# Substitutions in a nanobody designed against PncC

The target was the nicotinamide-nucleotide amidohydrolase PncC.

Target sequence: MKKVSDILAFLKAQELILTTAESCTAGRIIHLLAKISGSGECLDAGYVVYSVEAKKRLLGVKQQTIDCFTLTSEEVAREMVEGALKDSTANVVVATTGVAGPESIDGIPKGTVCFGWGFKQSKKLIVYTETKHFNGTRTQVLTKAARYALSRIPVLHKKLSSKKKDS

Starting nanobody, numbered sequentially: EVQLVESGGGLVQAGGSLRLSCAASGFTFSNANMYWYRQAPGKEREWVAAINPKGMSIYADSVKGRFTISRDNSKNTVYLQMNSLKPEDTAVYYCNVKVYYGGILTNEYWGQGTQVTVSS

The two are predicted to dock like this:
């Protein structure tokens, strides 16, 4: 996994401004960046939306999506991304929702985290989602998830850039 | 081996209707969430609709009220009824499934797609 300082350097080089939309990671993602000097240039907002009502009220997550797919789903993560991009001035958003432990919830094993990444490009929103399972204690799961969330930003951004053909 | 085979695409005039089908095999269809995506030329693939095993569905805002996703577990088939079609609905439509083992995503599968062209 890339060092967090490398991710920050990537954000600066690509003129990316990040907002986070965090449930289970509870601010860990933005904290990893914010503890590095100079990170404020790349950060817009950090949403911590722990309750269902906060997800709905602050980020516009739909009750029907929760009913259909549960809180730990890529579908909820997608809506968290969409809400945070709409409400902030960022051009990249990362979202997390998951089951850190010690117990499984709604048949979803502990250590399961669903991610969303959103990129605003030429007024178009492009969203990626992924589900990952992490082994370990609650703290280890949340730490691994936060680092993974950041590490994917350069990979997904380069994937977008490679689809831009020669001008 | 998981297979998804889309059909039912074609050329239709604006305001018209089409019904897409996706025949599925190689997994326990009745336990799976099923998805429709689409991709217009030169654009990223975008999500259109999703349906859970109980038949509950959600839609992208751009198609809500016009498209209906449904499933027939006896035929291992998911459908997309597309009404009031617009030229901007022109795309290749893909069926998608995410397969879980023990609650952990193990694989994601795509069909080859079916072309929908809406003329004005």
């Amino acid at each position: 996994m890339k060092k967090v300082s490398d991710i920050l350097a990537f954000l600066k080089a690509q003129e990316l401004i990040l907002t986070t939309a965090e449930s289970c990671t509870a601010g860990r993602i933005i904290h990893l960046l914010a503890k590095i000097s100079g990170s404020g240039e790349c950060l817009d907002a950090g949403y911590v939306v722990y309750s269902v009502e906060a997800k709905k009220r602050l980020l516009g997550v739909k009750q029907q999506t929760i009913d259909c797919f549960t809180l730990t789903s890529e579908e909820v993560a997608r809506e968290m991304v969409e809400g945070a991009l709409k409400d902030s001035t960022a051009n990249v958003v990362v979202a997390t929702t998951g089951v850190a432990g010690p117990e499984s919830i709604d048949g979803i094993p502990k250590g399961t985290v669903c991610f969303g990444w959103g990129f605003k490009q030429s007024k178009k929103l492009i969203v990626y989602t992924e589900t990952k399972h992490f082994n370990g204690t609650r703290t280890q799961v949340l730490t691994k998830a936060a680092r993974y969330a950041l590490s994917r930003i350069p990979v997904l951004h380069k994937k977008l850039s490679s689809k831009k053909k020669d001008s | 081996e998981v297979q998804l085979v889309e059909s039912g695409g074609g050329l239709v005039q604006a305001g018209g209707s089409l019904r897409l089908s996706c025949a599925a095999s190689g997994f326990t269809f009745s336990n799976a969430n099923m998805y429709w995506y689409r991709q217009a030329p030169g654009k990223e693939r975008e999500w259109v609709a999703a349906i859970n095993p109980k038949g509950m569905s959600i839609y992208a805002d751009s198609v809500k009220g016009r498209f209906t996703i449904s499933r027939d577990n006896s035929k291992n088939t998911v459908y997309l009824q597309m009404n009031s079609l617009k030229p901007e609905d022109t795309a290749v439509y893909y069926c998608n499934v995410k397969v879980y083992y023990g609650g952990i995503l193990t694989n994601e599968y795509w069909g080859q797609g079916t072309q929908v062209t809406v003329s004005s």

All structures here were predicted, and every verdict on binding was computed from them, not measured.

## Step 1: N33L

N33L greatly weakened predicted binding. In the parent, the best design so far, N33 of CDR1 rested against the target's F69. Leucine might seem a natural partner for an aromatic ring, but the variant could not be placed reliably on the target. The parent was kept.

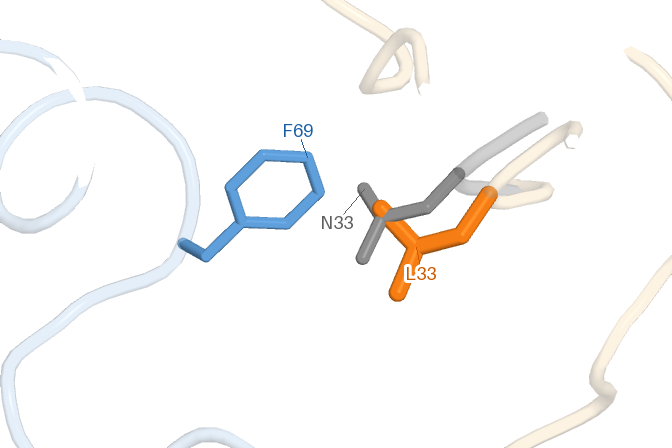
N33L beside target F69, with the old side chain gray, the new one orange and target residues blue. Throughout, dashed lines are the polar contacts of just the one model drawn; only those that persist from model to model count as bonds in the text.

## Step 2: I58E + Y100G

For I58E + Y100G, predicted affinity fell sharply, and the pair was dropped. I58 in CDR2 had nestled against target Q64, T65, F69 and E75, while Y100 in CDR3 grazed target E74 and T131. No trustworthy complex emerged. Putting a negative charge near E75 may have hurt, but so may removing the tyrosine ring.

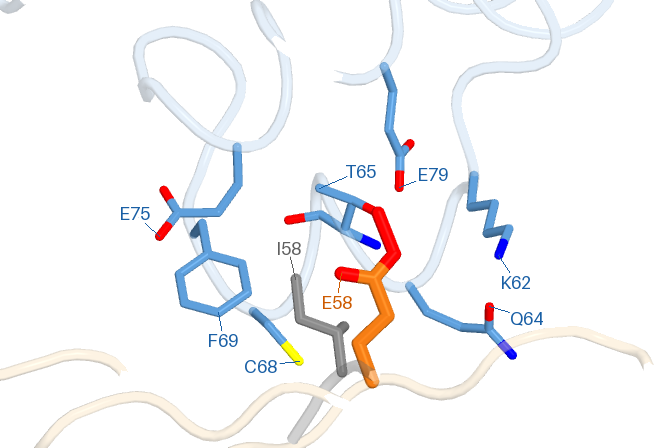
I58E among target K62, Q64, T65, C68, F69, E75 and E79.

## Step 3: M56G

M56G was roughly neutral for predicted binding, so the parent stayed. The CDR2 methionine had lain against target D67 and C68, whereas glycine only brushed C68 and F69. Those methionine contacts apparently brought little net benefit.

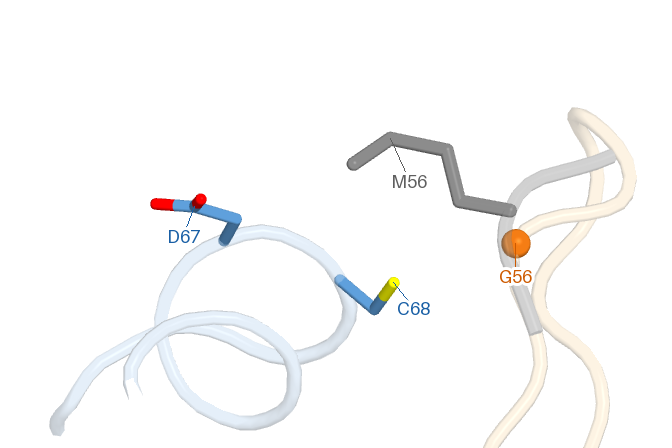
M56G near target D67 and C68.

## Step 4: Y35F

Relative to the parent, Y35F made the modelled interaction weaker and was discarded. Phenylalanine at this CDR1 position still leaned on target E75 but lacked the hydroxyl that had hydrogen-bonded to it, the likeliest cause of the decline. The binder's framework residue E44 also lost contact with target L160.

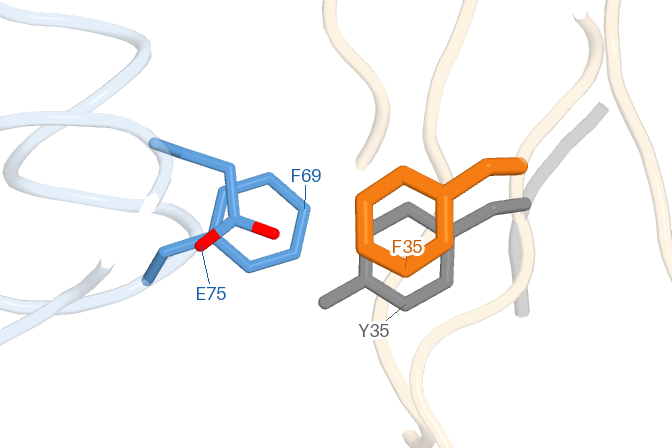
Y35F beside target F69 and E75.

## Step 5: L105P

L105P strengthened the predicted interaction and became the new parent. Both leucine and proline at this CDR3 position sat against target T131. Nearby, binder K98, which had formed a salt bridge with target E74 in the starting design, gained close packing against it. Proline restricts the backbone, so it may have steadied the loop in a useful shape.

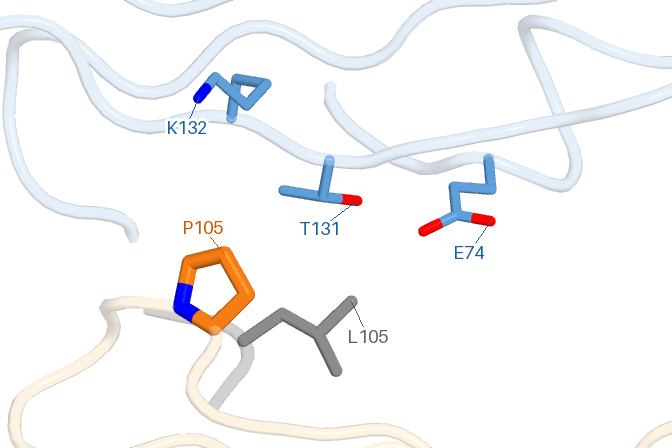
L105P with target E74, T131 and K132.

## Step 6: I51L + N52H

Under I51L + N52H, computed affinity dropped steeply, and neither substitution was kept. In CDR2, I51 had only skimmed target F69, while N52 lay against that ring and hydrogen-bonded to the backbone of target C68. The variant had no dependable binding mode. Histidine may have been unable to reproduce that bond, though either substitution could have been responsible.

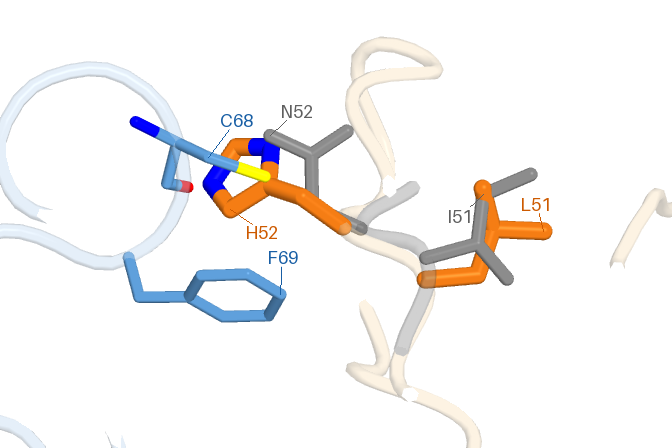
N52H, made together with I51L, near target C68 and F69.

## Step 7: N33L

N33L, now alongside P105, greatly weakened predicted binding and was rejected. This time leucine did settle against target F69, as asparagine had. Elsewhere, binder E44 traded target L160 for Y128, and binder I104 reached target P109. These shifts hinted at a changed fit but did not explain so large a loss.

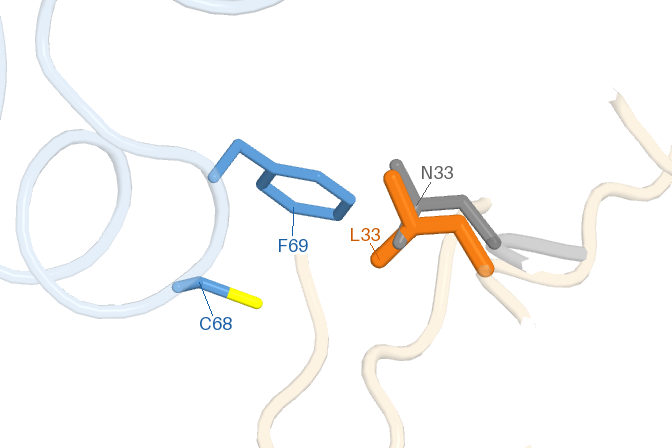
N33L beside target C68 and F69.

## Step 8: N33H

With N33H, predicted affinity fell below the parent's, which again stayed in place. Histidine preserved the contact with target F69. It cost less than leucine, perhaps because it remained polar, but touching the ring was evidently not enough.

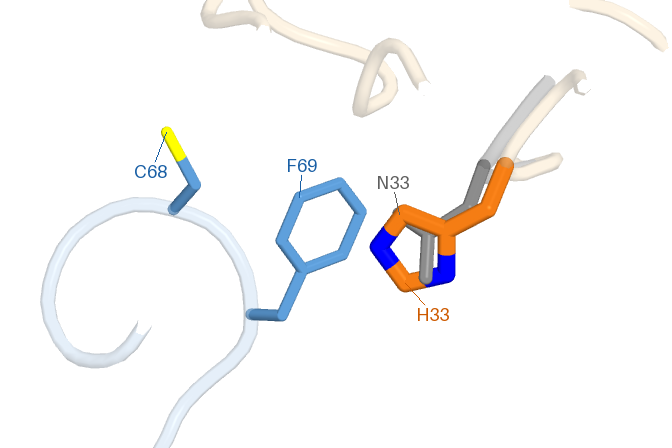
N33H beside target C68 and F69.

## Step 9: M56F

M56F was predicted to destabilize the complex and was set aside. Phenylalanine kept methionine's contact with target C68 and exchanged D67 for Q64. Meanwhile, binder E44 came away from target I126 and L160, suggesting that the rigid ring had nudged the whole nanobody.

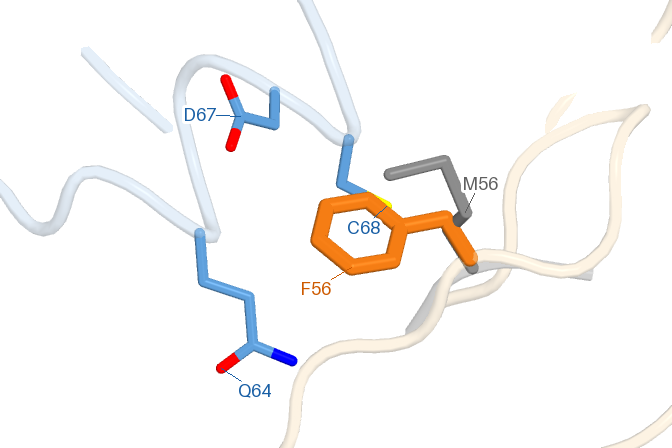
M56F near target Q64, D67 and C68.

## Step 10: M56L

M56L made the modelled interaction weaker than the parent's and was not adopted. Leucine held on to target C68 but no longer reached D67. Glycine had given up that contact without penalty, so awkward branched bulk seemed the likelier problem.

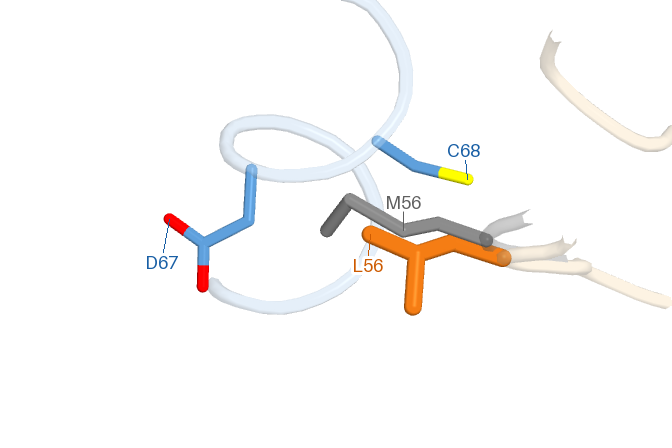
M56L near target D67 and C68.

## Step 11: I51H

I51H severely weakened the predicted interaction, leaving the parent unchanged. Old and new side chains both made only glancing contact with target F69, which offered no explanation. This position usually points into a nanobody's core, where a polar ring could have disturbed the support for CDR2.

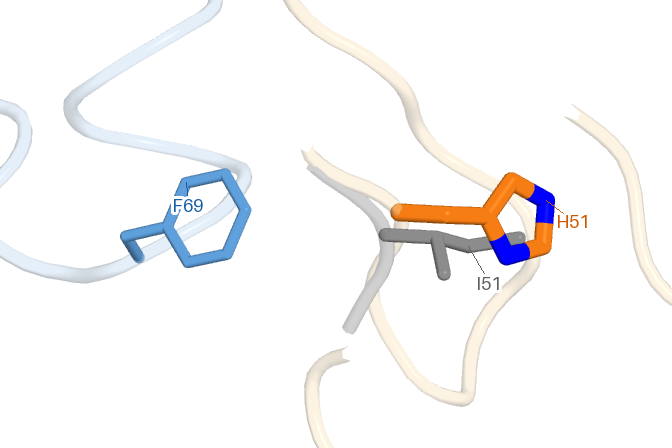
I51H near target F69.

## Step 12: S57G + P105N

Under S57G + P105N, expected affinity declined, and the pair was dropped. Glycine in CDR2 retained the backbone hydrogen bond from position 57 to target Q64, but asparagine in CDR3 lost proline's hold on target T131. Binder E44, M56 and I104 also parted from target L160, D67 and H133, respectively. The contacts pointed toward P105N, although neither substitution was tested alone.

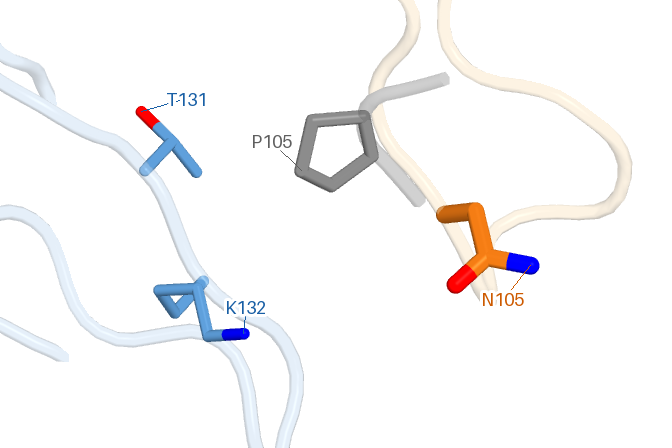
P105N near target T131 and K132.

## Step 13: N31S + A50V

N31S + A50V strengthened predicted binding, and both passed into the new parent. Position 31 in CDR1 had no lasting target contact before or after. In CDR2, valine sat against target F69 as alanine had, while binder M56 slipped off target D67. The larger valine plausibly filled the space beside the ring better, but the credit belonged to the pair.

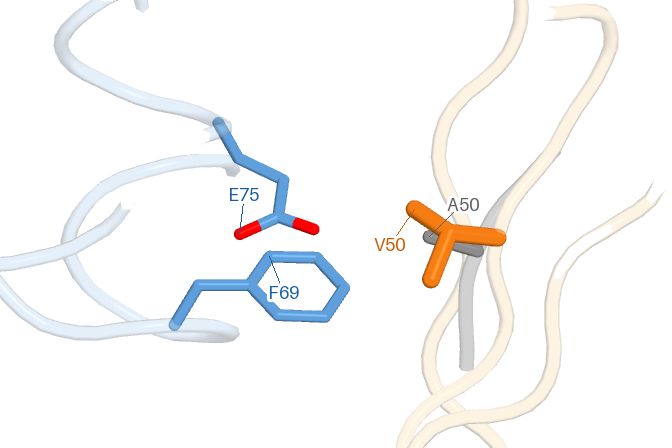
A50V beside target F69 and E75.

## Step 14: N33V

For N33V, predicted affinity fell far below the parent's, and asparagine was retained. The shorter, branched valine gave up firm contact with target F69 and merely brushed it and E75. As with leucine, a nonpolar side chain seemed ill suited here.

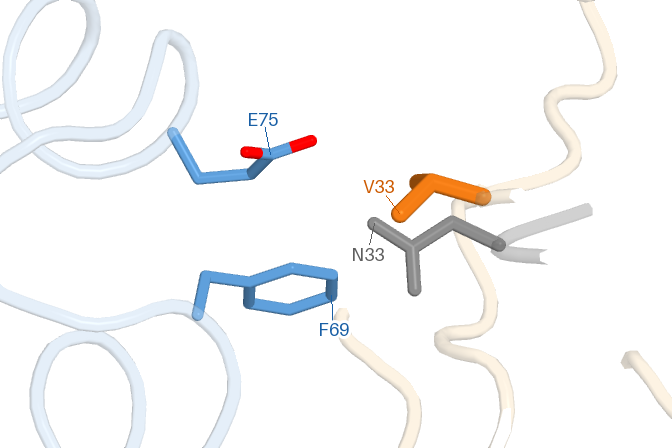
N33V near target F69 and E75.

## Step 15: M56G

M56G stabilized the predicted complex and was carried forward. In this parent, methionine rested only on target C68, and glycine lightly touched C68 and F69. Removing the side chain may have let CDR2 settle around V50. The contacts did not establish that, but the substitution had been neutral in step 3, so its value appeared to depend on the surrounding sequence.

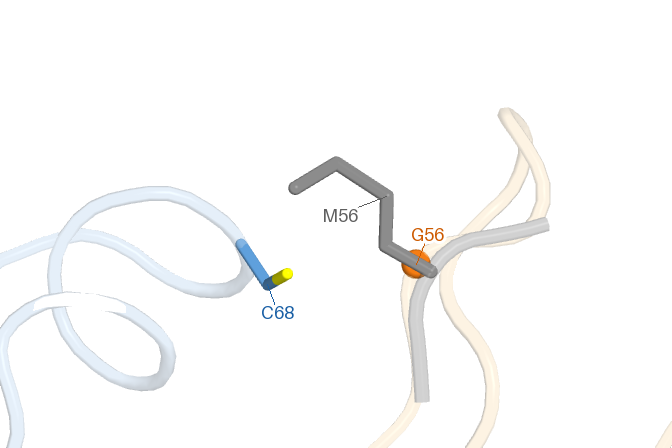
M56G near target C68.

## The resulting nanobody

The best design carried N31S + A50V + M56G + L105P. Its interface was modelled with confidence, and its predicted binding was far better than the starting design's.

Final sequence: EVQLVESGGGLVQAGGSLRLSCAASGFTFSSANMYWYRQAPGKEREWVAVINPKGGSIYADSVKGRFTISRDNSKNTVYLQMNSLKPEDTAVYYCNVKVYYGGIPTNEYWGQGTQVTVSS

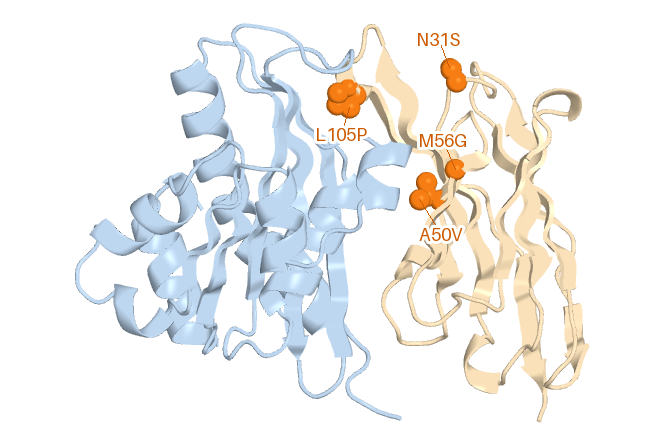
The final complex, with the target pale blue, the binder pale orange and side chains that differ from the start as orange spheres.

## What PncC wants from a binder

The predictions favored a close fit around the target's F69 and E75. Binder N33, V50, N52 and I58 surrounded the ring, with the nonpolar V50 and I58 also meeting E75. They favored a tyrosine hydroxyl at binder position 35 for E75, and every replacement for asparagine at 33 fared worse. Binder N52 and S57 added hydrogen bonds to the target's C68 backbone and Q64.

On the neighbouring target surface, the favored design paired the positive charge of binder K98 with E74, set Y100 and a rigid P105 against T131, and laid I104 on H133. From the framework, W47 rested on target R78, while E44 met target I126 and L160 and hydrogen-bonded to Y128. These roles were seen in the models, but only position 105 was varied alone.

The predictions favored glycine at binder position 56 once the other substitutions were present. They argued against leucine or phenylalanine there, leucine or valine at 33, phenylalanine at 35 and histidine at 51. I58E, Y100G, I51L, N52H, S57G and P105N lost ground only in pairs, so their individual costs remained uncertain.